# Refining a minibinder against a Knr4/Smi1-like protein

The target is a Knr4/Smi1-like domain-containing protein from Betaproteobacteria, and the sequence used here may represent a single domain of it. Its binding site combines helices, strands and loops, with acidic and aromatic side chains flanking a pair of glycines.

Target sequence: MLKGDIPDKRECVLRDFERTINQTLPAAYRQFLLSTGGDTPLGNSFVVDEGDETWETEVSFFGLQTGAYCLYSVPENFIEYKGRIPTHLIPIGNDPGGNLICISIADETRGQVFFADHEYFSYDGEPNNDNAKFLAESITDFLDSLRDCLRN

The starting design is a helical minibinder of 64 residues: MSVRERLKEIVRQMPVFKKGATQAKAIEAFEDVAKLFPEESKTKKGRNELFKLFWEVVLEVVAE

Backbone model:
């Protein structure tokens, strides 16, 4: 359980966030947040293919914390990285290098999981969709891929 | 001098962290810092590990 997570408050925090984005989160991800609070599995390594380099990193998921621990929450990180990444990507976690793991709320890619390398964050224009790298078809598939890396 | 010790000297000279640090500020500052560590920054894996260390050092210096 993440520090500052309050299970009885998860539904309220989540619904408030969905009102903020004027949309529901993908169903499997919503269920992950409600059941776990965004808790990271022990095995949290995954492979990312960024074109010329395929490499391994780790995920730490954001949760539904408020108050003193809100810096580890989905709502706060959505605000913090707004304008840095494509608007349809919701940050759902980060890695040790400050890169983001995101989930799509766009109709065509809804529920797909992407890697956003901070080297390609936008500071002076519209974020480029091509800079986000596909990781998985769903949060369920992404979580299953983490378990597979642990079996090495 | 170790990479960690070099990073610590660099971070102490950075006014952007005087009132505290966020990872977003550290990310923005890191572009210039990474140029000082070309061997560590050769690969995405190496650059990722360098940032992890940089962020640890930022938190350490801010707590001083």
């Amino acid at each position: 359980m993440l520090k500052g997570d309050i299970p009885d408050k998860r539904e309220c925090v989540l619904r408030d966030f969905e009102r903020t984005i004027n949309q529901t989160l993908p169903a499997a991800y919503r269920q992950f947040l409600l059941s776990t609070g965004g808790d990271t599995p022990l095995g949290n390594s995954f492979v990312v293919d960024e074109g010329d380099e395929t490499w391994e990193t780790e995920v730490s998921f954001f949760g539904l914390q408020t108050g003193a621990y809100c810096l580890y929450s989905v709502p706060e990180n959505f605000i913090e990285y707004k304008g840095r990444i494509p608007t349809h990507l919701i940050p759902i976690g980060n890695d040790p290098g400050g890169n983001l793991i995101c989930i799509s709320i766009a109709d065509e890619t809804r529920g797909q999981v992407f890697f956003a390398d901070h080297e390609y964050f936008s500071y002076d224009g519209e974020p480029n969709n091509d800079n986000a790298k596909f990781l998985a078809e769903s949060i369920t598939d992404f979580l299953d891929s983490l378990r597979d890396c642990l079996r090495n | 001098m170790s990479v960690r010790e070099r990073l610590k000297e660099i971070v102490r000279q950075m006014p952007v962290f005087k009132k505290g640090a966020t990872q977003a500020k550290a990310i923005e500052a890191f572009e210039d810092v990474a140029k000082l560590f070309p061997e560590e920054s050769k690969t995405k894996k190496g650059r990722n590990e360098l940032f992890k260390l940089f962020w640890e050092v930022v938190l350490e210096v801010v707590a001083e």

The binder's second helix lies against target residues including Glu80, Tyr81, His118, Phe121 and Tyr123. Its third helix crosses the target's Pro96, Gly97 and Gly98 and reaches the acidic Glu50, Asp117 and Glu119.

All structures here are predicted, and every effect on binding is a computational judgment of the modelled interface rather than a measurement. Each variant is built on and compared with the working design, meaning the best one so far. Replacements always refer to the binder.

## 1. Variant p.Phe51Tyr

Phe51, in the binder's third helix, rests on target Gly97 and Gly98. Adding a hydroxyl to its ring weakens predicted binding, so the starting design stays.

Tyrosine covers the same glycines, but contacts shift elsewhere. Binder Gln23 loses its hydrogen bond to target Asn94 and binder Ile27 leaves target Tyr81, while binder Glu28 gains a salt bridge to target Arg84. The cost may lie in this wider rearrangement.

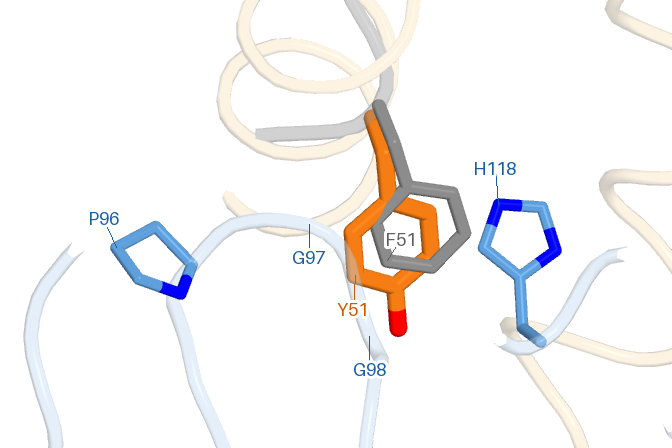
The p.Phe51Tyr replacement near target Pro96, Gly97, Gly98 and His118, with the old side chain gray, the new one orange and target residues blue. Each close-up shows one of several predicted models, with close polar atoms joined by dashes; some don't hold up in repeat predictions, and the text doesn't count them.

## 2. Variant p.Glu28Phe with p.Asn48Val

Glu28, in the second helix, lies against target Tyr123. Asn48, in the third, touches target Trp55 and hydrogen bonds to target Asn99 and the Gly97 backbone. This variant comes out far behind in the prediction and is dropped.

No reliable bound arrangement emerges. Valine cannot make asparagine's side-chain hydrogen bonds, a plausible cause, but the new phenylalanine could also be responsible.

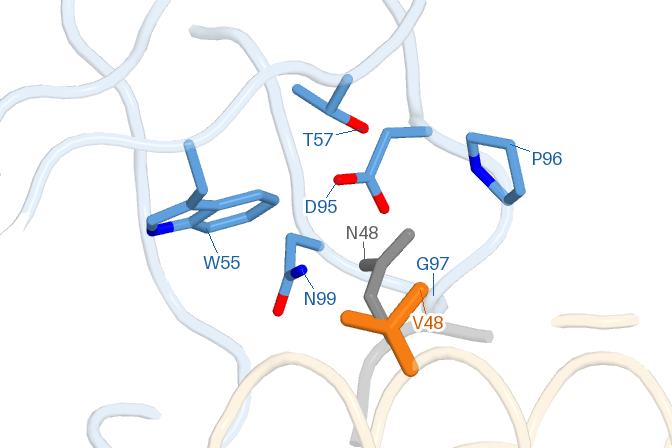
The p.Asn48Val replacement beside target Trp55, Pro96, Gly97 and Asn99.

## 3. Variant p.Phe30Arg

Phe30, in the second helix, packs against target His118. With arginine in its place, predicted affinity falls sharply, and phenylalanine stays.

The model cannot place the binder with confidence. A flexible, charged side chain is probably a poor substitute for a ring that may both meet the histidine and brace the binder's own helices.

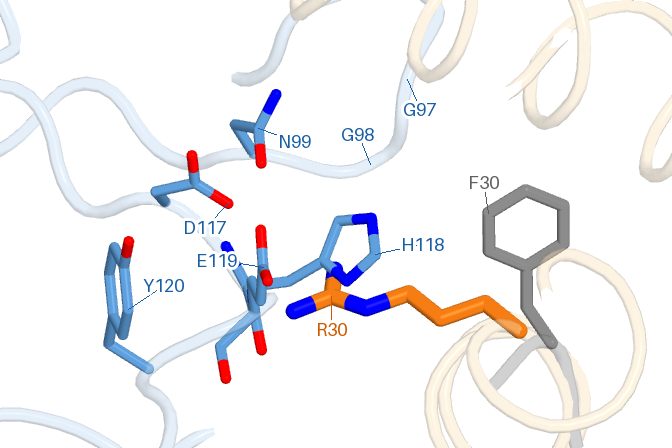
The p.Phe30Arg replacement, superposed on the working design's pose, near target Gly97, Asp117, His118 and Glu119.

## 4. Variant p.Asn48Asp

Aspartate keeps the shape of Asn48, which contacts target Trp55, Gly97 and Asn99, but adds a negative charge. Predicted binding is essentially unchanged, and the working design keeps asparagine.

Asp48 packs against target Gly97 and hydrogen bonds to target Asn99 and His118. It also sits near the like charge of target Glu119, and binder Lys44 loses its salt bridge to target Glu50. Gains and losses appear to cancel.

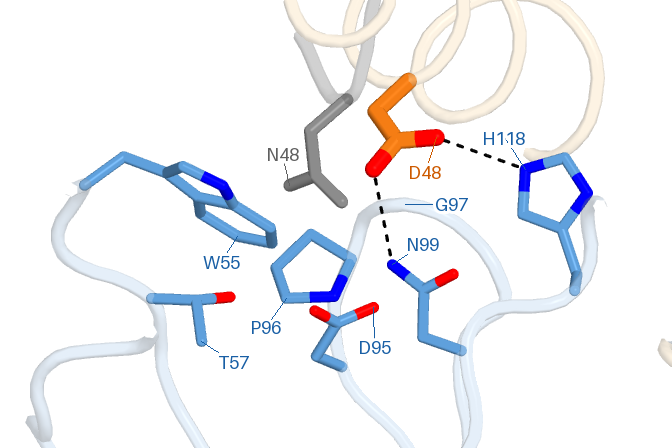
The p.Asn48Asp replacement among target Trp55, Gly97, Asn99 and His118.

## 5. Variant p.Asn48Val with p.Phe51Tyr

Both positions face target Gly97 from the third helix, Asn48 through a hydrogen bond and Phe51 through packing. The pair underperforms badly in silico and is discarded.

The binder's placement becomes uncertain. Tyr51 alone still gave a defined complex, and both variants containing Val48 lack one. This suggests that position 48 needs a polar group, although valine has not been tested alone.

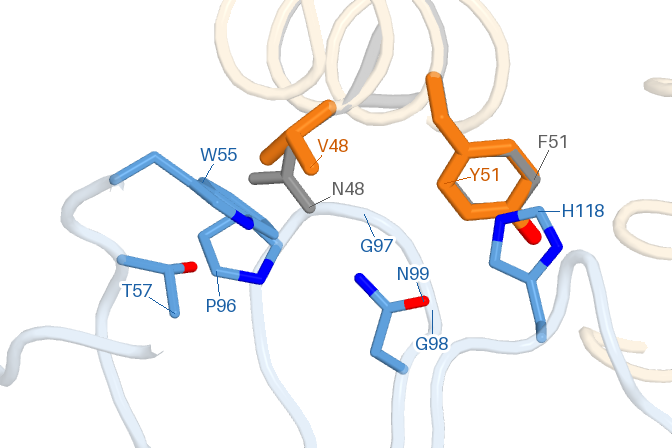
The p.Asn48Val and p.Phe51Tyr replacements, superposed on the working design's pose, near target Trp55, Gly97, Gly98 and Asn99.

## 6. Variant p.Glu31Arg

Glu31, in the second helix, only grazes target Glu119. Reversing its charge raises predicted affinity, and this variant becomes the working design.

Arg31 lies against target Tyr123. Binder Lys44 gains packing with target Glu119, while giving up packing with Glu50 and a hydrogen bond to Tyr120. The likely benefit is twofold: a negative charge leaves an acidic neighborhood, and a long side chain reaches an aromatic ring.

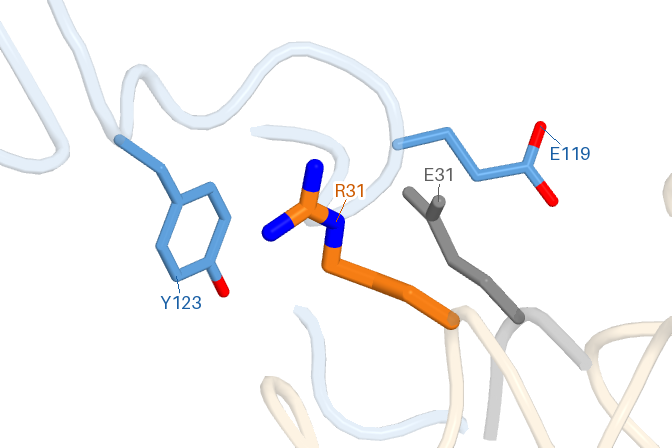
The p.Glu31Arg replacement with target Glu119 and Tyr123.

## 7. Variant p.Phe51His with p.Lys52Ile

In the third helix, Phe51 covers target Gly97 and Gly98, and Lys52 leans on target Pro96. Predicted binding is much weaker with both replaced, so neither change is kept.

His51 touches Gly97 and hydrogen bonds to its backbone but no longer reaches Gly98, while Ile52 still meets Pro96. The smaller, more polar ring may cover the glycines less well, and β-branched isoleucine may suit the helix poorly. Their effects cannot be separated here.

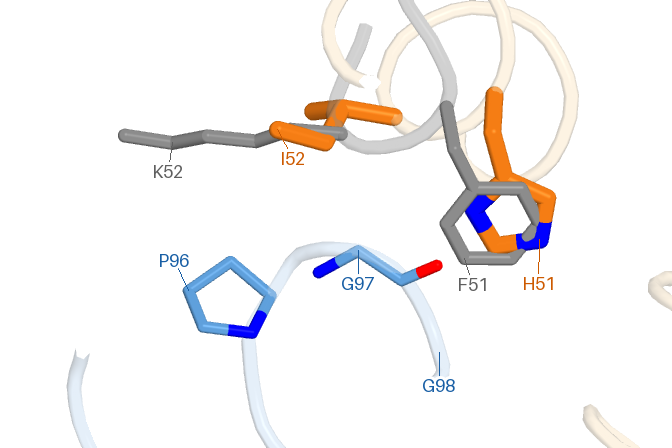
The p.Phe51His and p.Lys52Ile replacements over target Pro96, Gly97 and Gly98.

## 8. Variant p.Ala24Phe with p.Thr43His

Ala24, in the second helix, sits against target Glu80 and Tyr81, and the loop residue Thr43 just brushes target Glu53. The variant comes out behind in the prediction and is set aside.

Phe24 reaches only the partners alanine already had, and His43 makes no lasting target contact. Some new contacts form elsewhere, but binder Lys44 loses its packing against target Trp55. The bulky ring may be nudging the binder out of position.

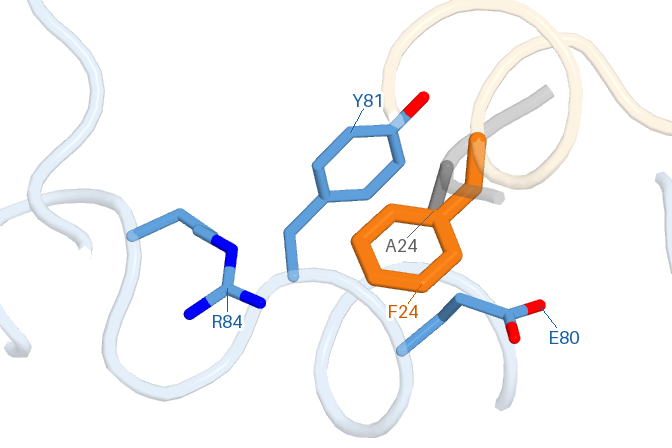
The p.Ala24Phe replacement beside target Glu80, Tyr81 and Arg84.

## 9. Variant p.Ala24Leu

Here leucine alone replaces the alanine that touches target Glu80 and Tyr81. Predicted affinity falls, and Ala24 remains.

Leucine contacts the same residues, while binder Phe30, further along the helix, loses its packing against target His118. Together with the phenylalanine result, this suggests that a small residue at position 24 lets the helix sit close to the target.

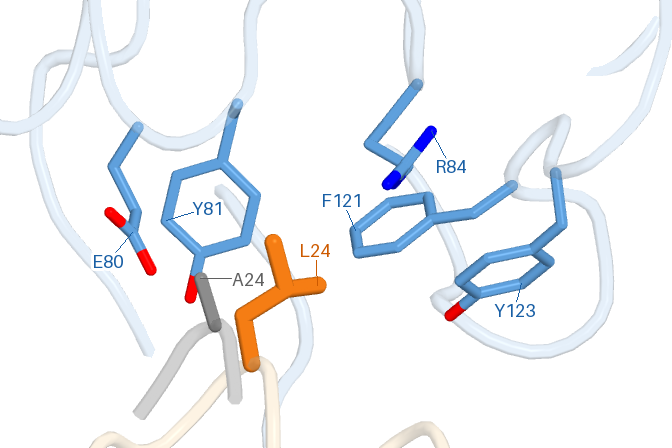
The p.Ala24Leu replacement near target Glu80, Tyr81, Arg84, Phe121 and Tyr123.

## 10. Variant p.Glu28Ile with p.Arg31Ile

In the working design, Glu28 and Arg31 both lie against target Tyr123 from the second helix, and Glu28 also forms a salt bridge with target Arg84. The double replacement underperforms in silico, so both charged residues stay.

Both isoleucines touch Tyr123, and Ile28 also packs against Arg84, but the salt bridge is gone. Hydrophobic contact apparently does not repay the lost charges, though either position could account for the deficit.

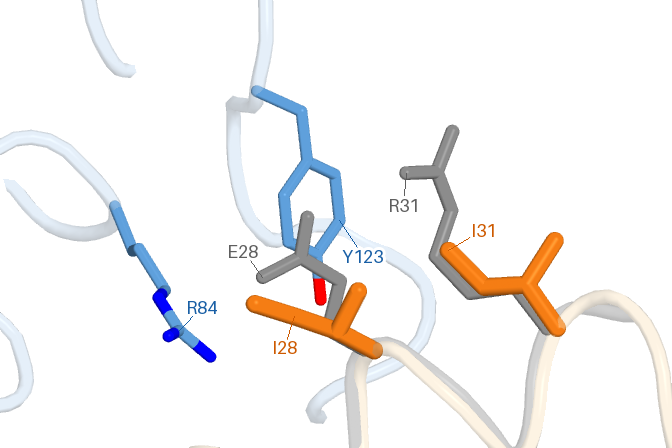
The p.Glu28Ile and p.Arg31Ile replacements with target Arg84 and Tyr123.

## 11. Variant p.Gln23Asn with p.Phe51Tyr

Gln23, in the second helix, hydrogen bonds to target Asn94, and Phe51 rests on target Gly97 and Gly98. This combination comes out ahead in the prediction, and both replacements join the working design.

The shorter Asn23 only skims target Tyr81 and Asn94, and Tyr51 keeps the glycine contacts, so the contacts offer no clear explanation. Tyr51 was unfavorable in variant 1, but positions 23 and 31 both differ now. Its effect may depend on that context, or Asn23 may outweigh it.

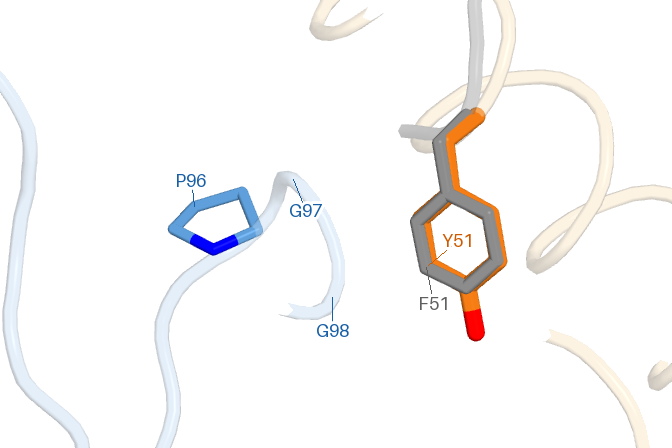
The p.Phe51Tyr replacement over target Pro96, Gly97 and Gly98.

## 12. Variant p.Phe30Gln with p.Lys42Ala

Phe30 meets target His118, whereas Lys42, in a binder loop, has no consistent target partner. Predicted affinity drops steeply, and the working design is unchanged.

No dependable complex is modelled. Given the result with Arg30, loss of the ring is the likelier cause, but this pair alone cannot establish that.

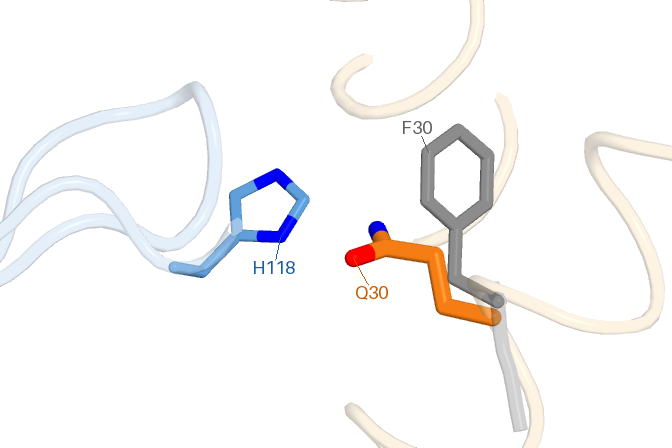
The p.Phe30Gln replacement, superposed on the working design's pose, beside target His118.

## 13. Variant p.Phe30Gln

Glutamine now replaces the ring against target His118 with no accompanying change. Predicted binding is again far weaker, so Phe30 stays.

The binder again lacks a well-defined position, which shows that this replacement is sufficient for the effect. Since neutral glutamine fares like charged arginine, the problem is probably the missing phenylalanine rather than any added charge.

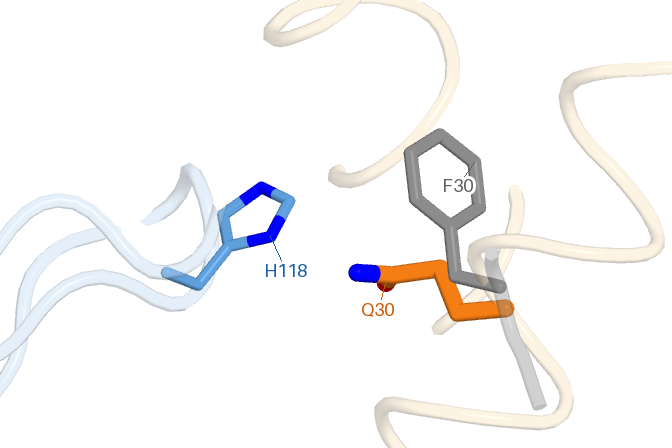
Target His118 with the p.Phe30Gln replacement, superposed on the working design's pose.

## 14. Variant p.Lys8Arg with p.Phe30Gln

Lys8, in the first helix, makes no regular contact with the target, and Phe30 packs against target His118. The variant falls far behind in the prediction and is not retained.

Its docking is uncertain, as with Gln30 alone. A conservative change away from the interface would hardly be expected to compensate.

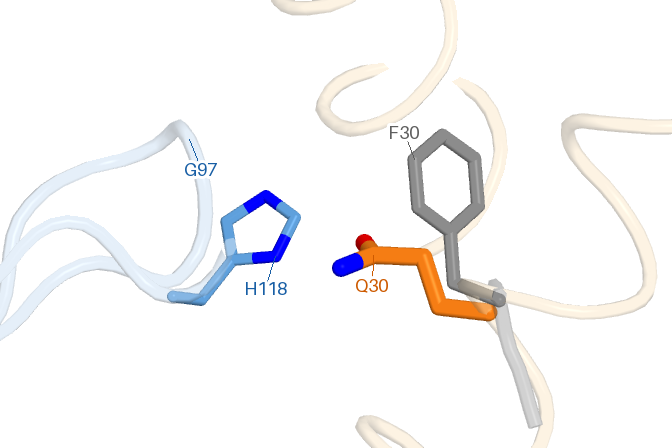
The p.Phe30Gln replacement, superposed on the working design's pose, near target Gly97 and His118.

## 15. Variant p.Asp32Glu

Asp32 lies in the second helix but has no stable contact with the target. Lengthening it to glutamate leaves predicted affinity about level, and aspartate is kept.

Glu32 finds no partner either. Preserving the charge at a position outside the interface probably changes little that the target encounters.

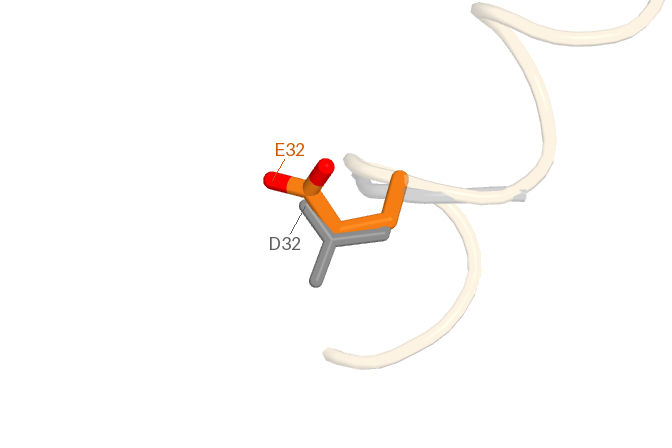
The p.Asp32Glu replacement, with no target residue close enough to be drawn.

## 16. Variant p.Val3Pro with p.Phe30Gln

Val3, near the start of the first helix, has no persistent target contact, while Phe30 lies on target His118. This pair underperforms by a wide margin in silico and is dropped.

Once more the model settles on no convincing complex. Gln30 is enough to produce that result, so little can be learned about the proline.

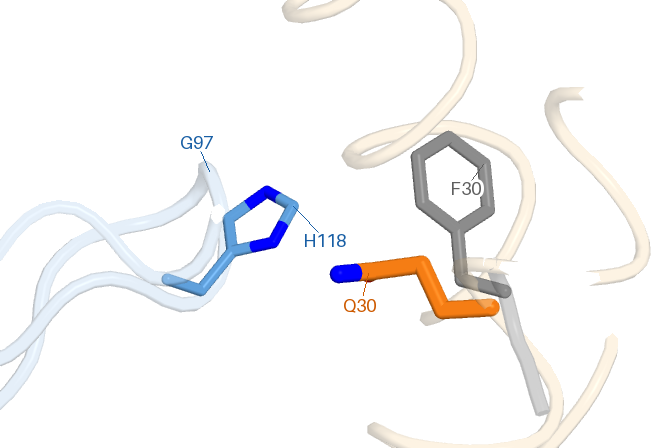
Target Gly97 and His118 with the p.Phe30Gln replacement, superposed on the working design's pose.

## 17. Variant p.Asn23Leu with p.Lys52Glu

Asn23 makes only glancing contact with target Tyr81 and Asn94, and Lys52 rests against target Pro96. The variant outperforms the working design in silico and takes its place.

Leu23 nestles against target Phe62, Tyr72 and Tyr81, while Glu52 keeps the proline contact. The binder's own Trp55 now packs against target Leu71 and Tyr72 and hydrogen bonds to the latter. Some contacts loosen, including the packing of binder Lys44 and Arg47 against target Glu119. Burying leucine among aromatic rings is an attractive explanation for the gain, but Glu52 may contribute too.

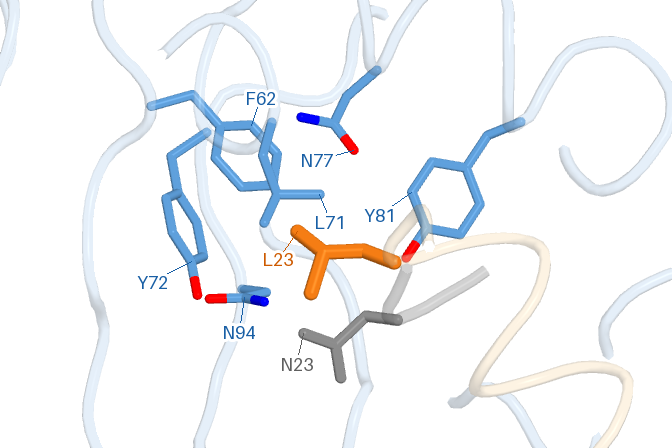
The p.Asn23Leu replacement among target Phe62, Leu71, Tyr72, Tyr81 and Asn94.

## 18. Variant p.Lys25Phe with p.Phe30Leu

In the second helix, Lys25 lightly touches target Glu80, and Phe30 now only grazes target His118. Predicted binding is far weaker, and neither replacement is adopted.

No trustworthy bound structure results. Phe25 may be responsible, or even hydrophobic leucine may be an inadequate substitute for Phe30. The latter, given so slight a target contact, would point to a role for the ring in the binder's own fold.

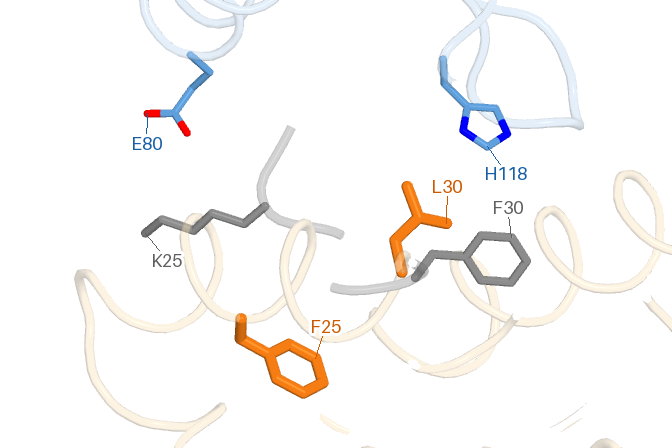
The p.Phe30Leu and p.Lys25Phe replacements, superposed on the working design's pose, near target Glu80 and His118.

## The final design

The best design is variant 17, which differs from the start by p.Gln23Leu, p.Glu31Arg, p.Phe51Tyr and p.Lys52Glu. It comes out far ahead of the starting design in the prediction, and its interface is modelled with confidence.

Final sequence: MSVRERLKEIVRQMPVFKKGATLAKAIEAFRDVAKLFPEESKTKKGRNELYELFWEVVLEVVAE

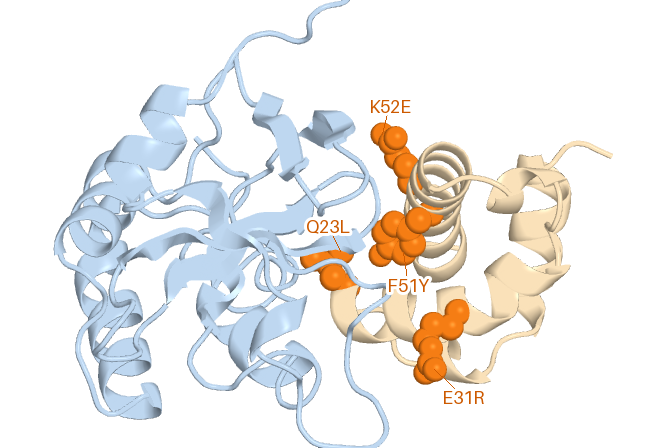
The final complex, with the target pale blue, the binder pale orange and the side chains that differ from the start shown as orange spheres.

## What this target favors

Along the binder's second helix, the predictions favor hydrophobic Leu23 among target Phe62, Tyr72 and Tyr81, followed by small Ala24 against Glu80 and Tyr81. Binder Ile27 packs against target Gly98, His118 and Phe121, and charged Glu28 and Arg31 lie on target Tyr123. Just before the helix, binder Thr22 hydrogen bonds to target Glu80. Phe30 is favored despite its slight final contact, since every variant lacking it loses a defined complex.

Along the third helix, the preferred design pairs basic Lys44 with target Glu50, Asp117 and Glu119, and Arg47 with Glu119. Position 48 accepts a small polar residue, asparagine or aspartate, beside target Gly97. A large aromatic ring at 51 covers the target's glycine pair, Glu52 rests on target Pro96, and binder Trp55 meets target Leu71 and Tyr72.

The predictions argue against bulk at binder position 24, polar residues at 30 and an acidic residue at 31. On the weaker evidence of paired replacements, they also disfavor valine at 48, histidine at 51 with isoleucine at 52, and exchanging the charges at 28 and 31 for isoleucines.